Interviewer: What surface does this nanobody cover?

Designer: A mostly helical face of 4a-hydroxytetrahydrobiopterin dehydratase from Dothideomycetes, where hydrophobic side chains lie among charged ones. Every structure and outcome here is computed, and none is measured.

Interviewer: The target sequence is: MQPKIATGEDENKVKSELEELVSSGWQLDKNEVQVAKTYHLASYRNVKFLSLEIMSRSQLKNHHPVLTTTVSSVTVHWTTHNPPGLTEKDTLMAKYCDNVAEIIGTVDPEESKKCGSAQSQI

The starting nanobody, numbered sequentially rather than by an antibody scheme, is: QVQLVESGGGLVQAGGSLRLSCAASGYDLEDAPAGWFRQAPGKEREGVAAMLRSQSFLLYADSVKGRFTISRDKGKNTVYLQMDSLKPEDTATYYCAAVDDEDGGDDYLHWGQGTQVTVSS

Modelled complex:
């Protein structure tokens, strides 16, 4: 993969962090300038809490994602616009998302689809 | 050098109470996301309670809701799990986990070594 890393970054460090994120389920977009991941959750309450936790951290770090929610999932996109490309802000926020999702608990995509009849993790 | 250490487990009769503590050293917990998990023999580890950065964002497994309460004391760098109305089904090793999100460093998820809770009938 050939990520487009923003000017001024430590390219080797950001590439290494991106490799770790890809191995944990993050995907580069077709332009190789953003990473995205979809989390599947056992309930809409968990969708709300994951989304709000990510937004609160984004405010603290002044670095903001694109978030898309459904009744049972959250999709998160990270990129940097100025300077354009991928930065360590993107990789750190993506790792934070993974850590919070683990605290909340996620489910497999097939189990998420069954969630109208609710298996609760937390 | 970073550690989470659980304590407060033990043997208790059904209907009793315990308070578990998870003390952090080597970093400050602050308001970072934290949670309690448990694992009974032969079963997968399951989430029990979580506290996100906003303390109004508390999550509990359905099996413990109304009986368990997660909290934190920033002055003692500690997260707690108050467990009331204990049942034999609550018997498990309890683990805490917390995000290390101090400024200037990478975010890490740390786990404790666990404390045993045994509830006799």
């Amino acid at each position: 993969m050939q990520p487009k890393i923003a000017t001024g970054e430590d390219e080797n460090k950001v590439k290494s962090e991106l490799e770790e994120l890809v191995s944990s389920g993050w995907q580069l977009d077709k332009n190789e300038v953003q990473v995205a991941k979809t989390y599947h959750l056992a309930s809409y309450r968990n969708v709300k809490f994951l989304s709000l936790e990510i937004m609160s951290r984004s405010q603290l770090k002044n670095h903001h994602p694109v978030l898309t929610t459904t009744v049972s999932s959250v999709t998160v996109h990270w990129t940097t616009h100025n300077p354009p490309g991928l930065t360590e802000k993107d990789t750190l926020m993506a790792k934070y998302c993974d850590n919070v999702a683990e605290i909340i608990g996620t489910v497999d995509p097939e189990e998420s689809k069954k969630c109208g009849s609710a298996q609760s993790q937390i | 050098q970073v550690q989470l250490v659980e304590s407060g487990g033990g043997l208790v009769q059904a209907g009793g109470s315990l308070r578990l503590s998870c003390a952090a050293s080597g970093y400050d917990l602050e308001d970072a996301p934290a949670g309690w998990f448990r694992q009974a023999p032969g079963k997968e580890r399951e989430g029990v309670a979580a506290m996100l950065r906003s303390q109004s964002f508390l999550l509990y497994a359905d099996s413990v809701k109304g009986r368990f309460t997660i909290s934190r004391d920033k002055g003692k760098n500690t997260v707690y799990l108050q467990m009331d109305s204990l049942k034999p089904e609550d018997t498990a090793t309890y683990y805490c986990a917390a995000v290390d999100d101090e400024d200037g460093g990478d975010d890490y998820l740390h786990w404790g070594q666990g404390t045993q809770v045994t509830v006799s009938s």

What happens with Pro33→Tyr in CDR1 plus Leu109→Phe in CDR3?

Designer: The modelled interface deteriorates sharply. Originally, Pro33 rests on the target's Tyr96, and Leu109 on its Asn99, Glu102 and Ile103. The variant has no reliable pose. Larger rings may crowd these sites, but neither substitution can be blamed alone.

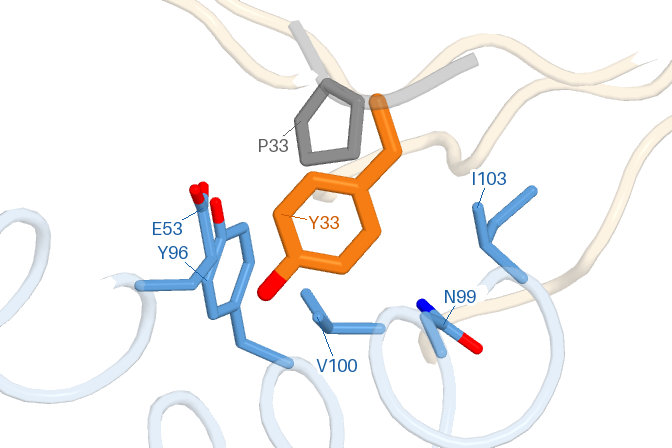
Pro33→Tyr overlaid on the starting pose near target Tyr96, Val100 and Ile103, with the old side chain gray, the new orange and the target blue. Here and below, any dashes link polar atoms that lie close in one sampled model; the discussion ignores those that don't recur across predictions.

Interviewer: And Leu109→Phe with Ala50→Leu in CDR2?

Designer: That scores far below the incumbent, still the starting design. Ala50 only grazes the target's Ile103 and Ile122. Both substitutions add bulk near Ile103, a possible reason the variant cannot be placed confidently.

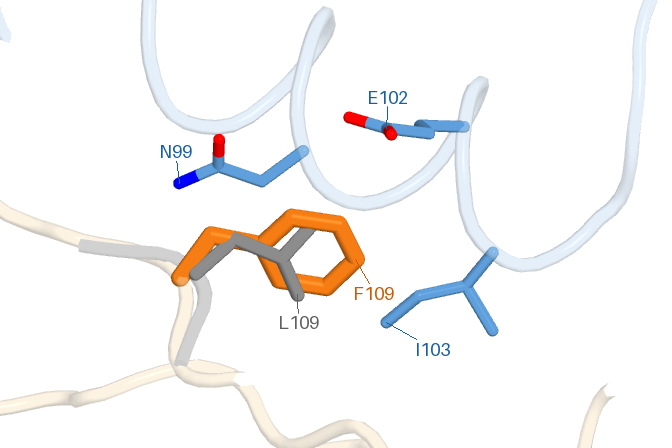
Leu109→Phe beside target Asn99, Glu102 and Ile103.

Interviewer: What about Leu109→Asp alone?

Designer: The predicted effect is strongly negative, and no dependable pose emerges. Aspartate would replace leucine's hydrophobic contact with the target's Ile103 and bring negative charge toward its Glu102, both plausible penalties.

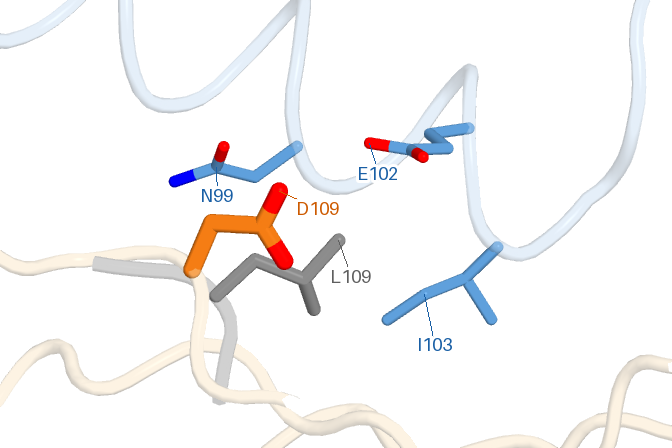
Leu109→Asp with target Asn99, Glu102 and Ile103.

Interviewer: And Leu109→His?

Designer: It is heavily disfavored by the calculation, again without a trustworthy pose. Histidine is usually neutral, so charge repulsion cannot be the whole story. The site seems to want leucine's shape and nonpolar character.

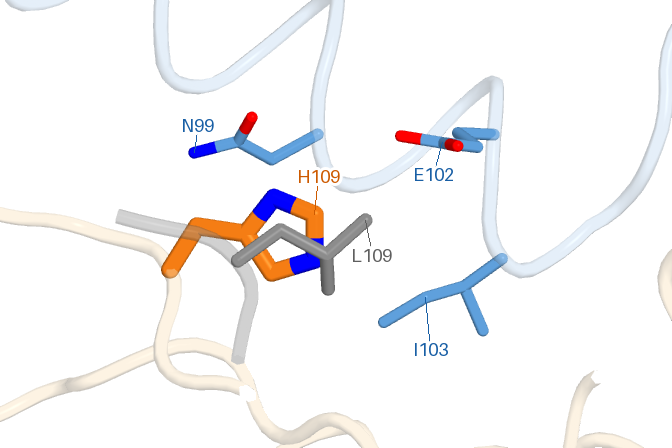
Leu109→His near target Asn99, Glu102 and Ile103.

Interviewer: How does Asp103→Asn in CDR3 fare?

Designer: It is predicted to be harmless but no help, so the incumbent stays. Aspartate forms a salt bridge with the target's Lys61, while asparagine finds no lasting partner. That bridge apparently contributes little, as is common for exposed ion pairs.

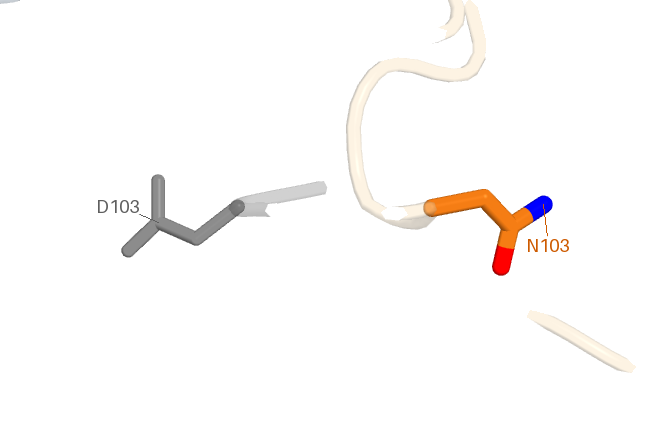
Asp103→Asn, with the old binder overlaid on the new pose and no target residue near enough to draw.

Interviewer: What of Leu58→Ile in CDR2 with Leu109→Val?

Designer: The pair scores far below the incumbent. Leu58 only brushes the target's Phe49, and the variant's placement is uncertain. Valine may be too short to replace Leu109, although the accompanying substitution prevents a firm conclusion.

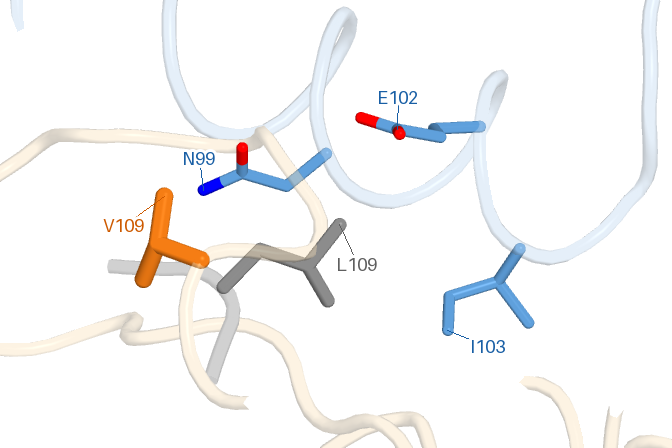
Leu109→Val overlaid on the earlier pose, beside target Asn99, Glu102 and Ile103.

Interviewer: And Ala50→Lys?

Designer: It is predicted to be very harmful, leaving no credible pose. A long, charged chain replaces a methyl group beside the target's Ile103 and Ile122. As with the leucine variant, there may simply be too little room.

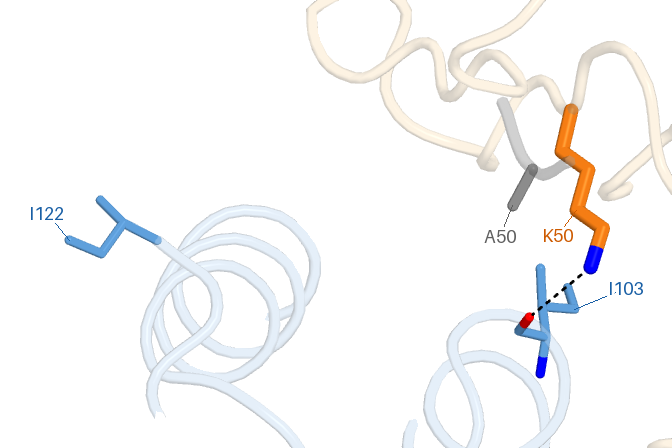
Ala50→Lys next to target Ile103 and Ile122.

Interviewer: How about Phe57→Ile in CDR2 with Ala97→Ile in CDR3?

Designer: The modelled interface deteriorates. Phe57 lies against the target's Phe49 and Leu52, whereas isoleucine keeps only Phe49. Position 97 goes from skimming the target's Ile103 to packing against it. Losing the broad ring may outweigh that gain, but the effects are not separated.

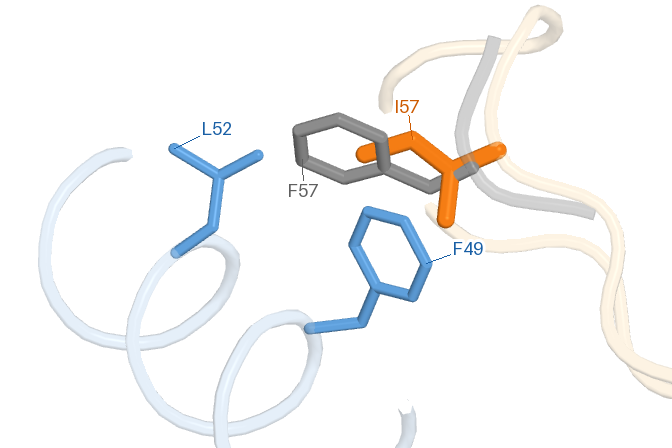
Phe57→Ile with target Phe49 and Leu52.

Interviewer: What do Asp101→Ile and Tyr108→Asp do in CDR3?

Designer: Their predicted effect is positive, and this variant becomes the incumbent. Ile101 gives up a salt bridge to the target's Arg57 but retains the packing and backbone hydrogen bond. Tyr108 hardly reaches the target's Lys95 and Asn99, while Asp108 forms a salt bridge with Lys95. Elsewhere, the binder's Arg45 pairs with target Glu102, and its Arg53 hydrogen-bonds to target Ser56. Neither substitution can take sole credit.

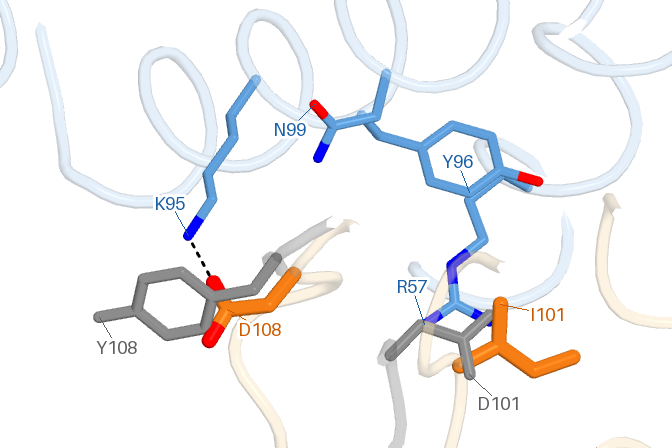
Asp101→Ile and Tyr108→Asp among target Arg57, Lys95, Tyr96 and Asn99.

Interviewer: And Asp106→Arg in the same loop?

Designer: The modelled interface improves, so it is carried forward. Arginine preserves the backbone hydrogen bond to the target's Lys95, adds salt bridges with its Glu17 and Glu88, and lies against its Leu92. Those gains seem to outweigh having a positive charge near target Lys13 and Lys95.

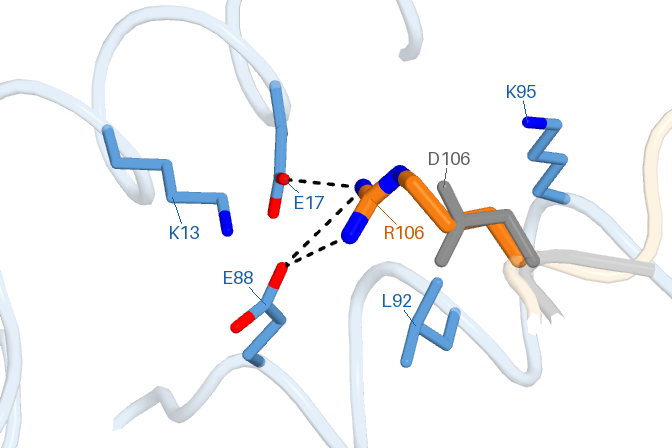
Asp106→Arg amid target Lys13, Glu17, Glu88, Leu92 and Lys95.

Interviewer: What about Arg53→Phe in CDR2?

Designer: It scores below the new incumbent. The hydrogen bond to the target's Ser56 gives way to packing, with a backbone hydrogen bond to its Glu53. Meanwhile, the binder's Pro33 loses target Val100, and Arg106 loses target Glu17 and Leu92. The cost may lie in these wider shifts, despite new contacts with target Lys61.

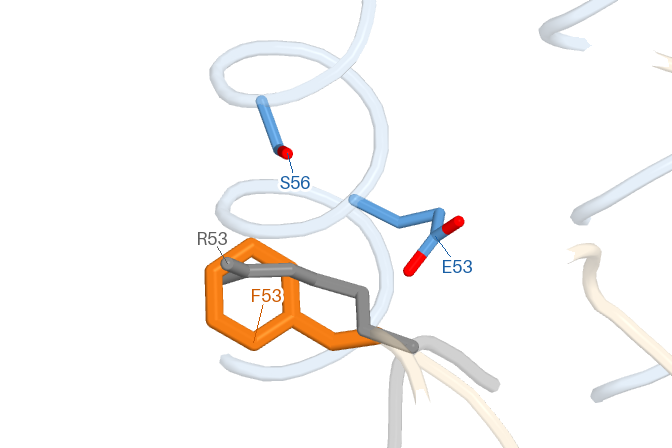
Arg53→Phe beside target Glu53 and Ser56.

Interviewer: And the binder's Leu52→His, also in CDR2?

Designer: The calculation disfavors it. Leucine sits against the target's Phe49 and Ile104. Histidine keeps Phe49, reaches the target's own Leu52 and hydrogen-bonds to the backbone of its Glu53, but loses Ile104. A polar ring probably suits this hydrophobic patch less well.

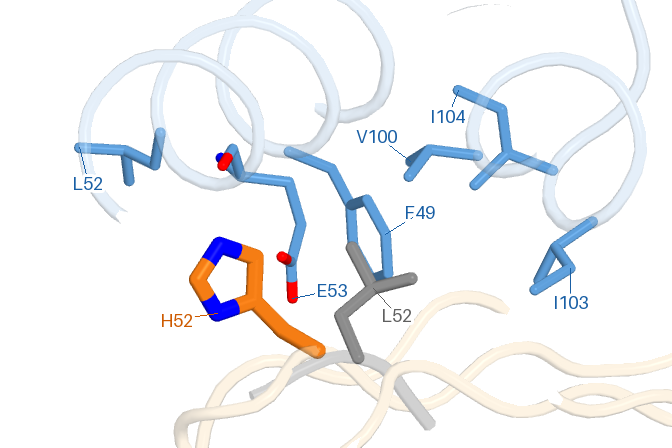
Binder Leu52→His near target Phe49, Leu52, Glu53 and Ile104.

Interviewer: How does Arg53→Lys fare with Ala98→Gly in CDR3?

Designer: The predicted effect is negative. Lysine still hydrogen-bonds to the target's Ser56, and glycine, like alanine, scarcely meets its Ile103. These local contacts don't explain the result, though the binder's Pro33 does lose target Glu53 and Val100.

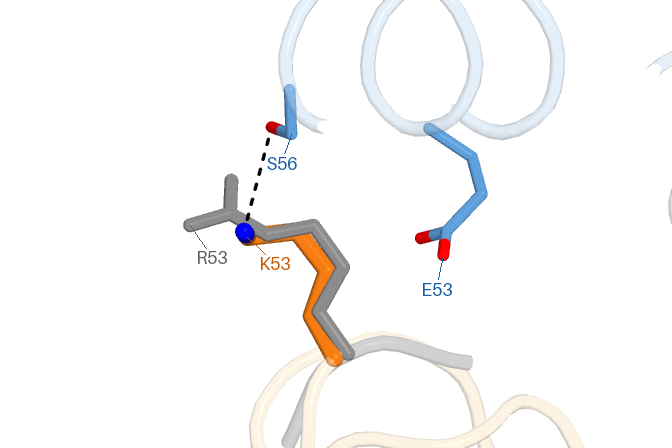
Arg53→Lys with target Glu53 and Ser56.

Interviewer: What about Leu59→Tyr in CDR2?

Designer: This is predicted to be harmful. Leucine contacts the target's Arg45, Phe49 and Ile104, while tyrosine touches Asn46 and Phe49. As at binder position 52, a ring loses Ile104, suggesting that leucine fits this patch better.

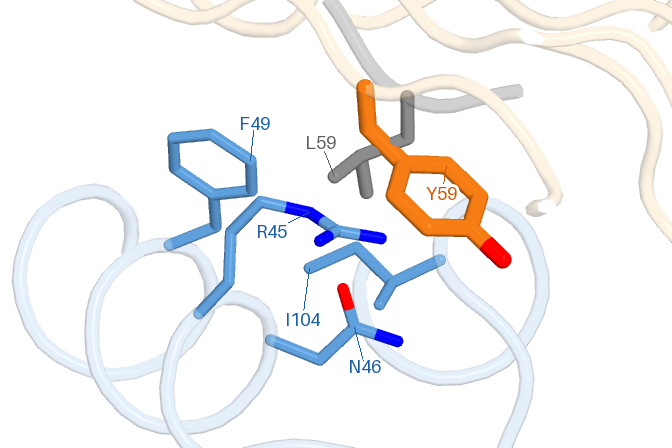
Leu59→Tyr among target Arg45, Asn46, Phe49 and Ile104.

Interviewer: And Gly35→Leu in CDR1?

Designer: The variant falls far below the incumbent and has no convincing pose. Glycine lies just within reach of the target's Ile103, so a leucine side chain could obstruct the approach or disturb the nanobody's own packing.

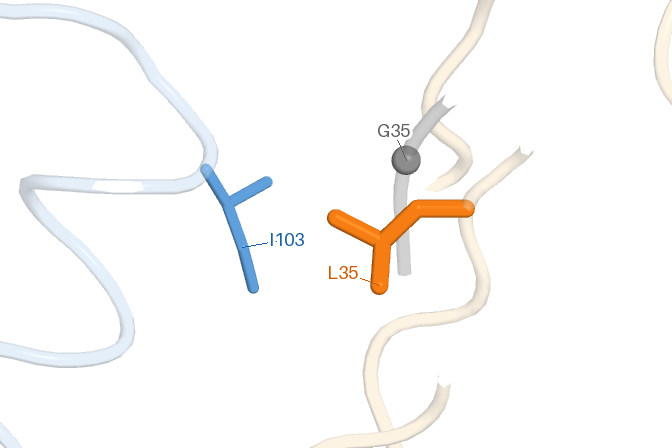
Gly35→Leu beside target Ile103.

Interviewer: What does Asp107→Tyr do in CDR3?

Designer: It is predicted to be helpful, and it is kept. The salt bridge to the target's Arg57 disappears, but tyrosine packs against Arg57 and the target's Leu92 while preserving the Tyr96 contact and the backbone hydrogen bond to Asn99. The ring's broader coverage plausibly outweighs the lost ion pair.

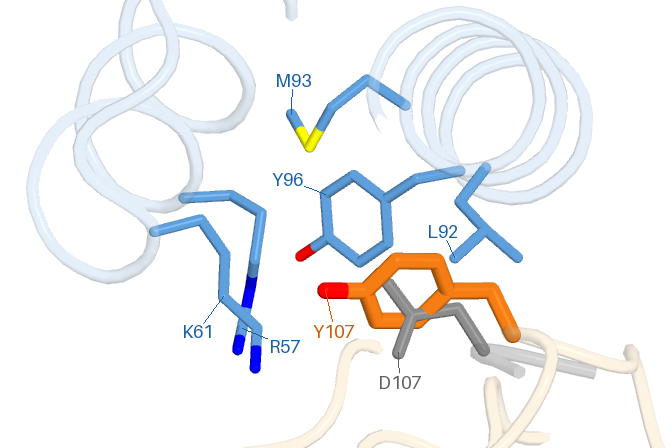
Asp107→Tyr among target Arg57, Lys61, Leu92, Met93 and Tyr96.

Interviewer: Which design comes out best overall?

Designer: The one combining Asp101→Ile, Asp106→Arg, Asp107→Tyr and Tyr108→Asp. It scores far above the start, with a confidently predicted interface. Its sequence is: QVQLVESGGGLVQAGGSLRLSCAASGYDLEDAPAGWFRQAPGKEREGVAAMLRSQSFLLYADSVKGRFTISRDKGKNTVYLQMDSLKPEDTATYYCAAVDIEDGGRYDLHWGQGTQVTVSS

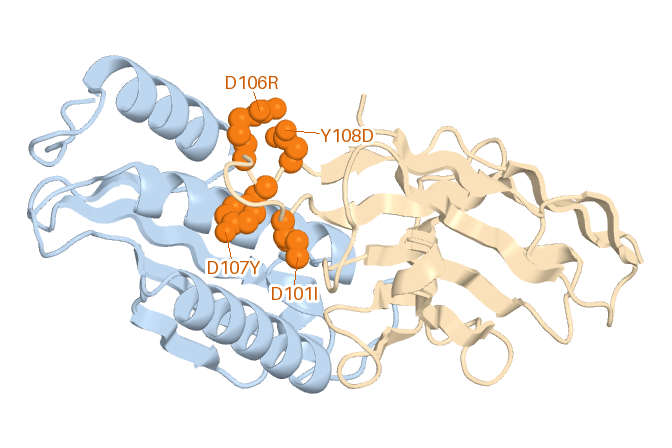
The whole final complex, with the target pale blue, the binder pale orange and the substituted side chains as orange spheres.

Interviewer: So what does this target want from a binder?

Designer: The predictions favor hydrophobic coverage of its helices. That means binder Leu52, Phe57 and Leu59 around target Phe49, with both leucines reaching Ile104, and binder Phe37 and Leu109 against target Ile103. Pro33 and Val99 remain on the target's Tyr96.

In CDR3, they favor tyrosine at 107, arginine at 106 and, as a pair, isoleucine at 101 with aspartate at 108. Ile101 and Tyr107 pack against target Arg57, and Asp108 pairs with target Lys95. Arg106 retains target Leu92 and Lys95 in the final model, though its glutamate bridges no longer appear.

The calculations argue for keeping Arg53 and for avoiding bulk at binder positions 35 and 50, polar replacements for Leu109, and histidine at 52 or tyrosine at 59. They also suggest that a salt bridge is not always worth preserving when a side chain can pack well instead.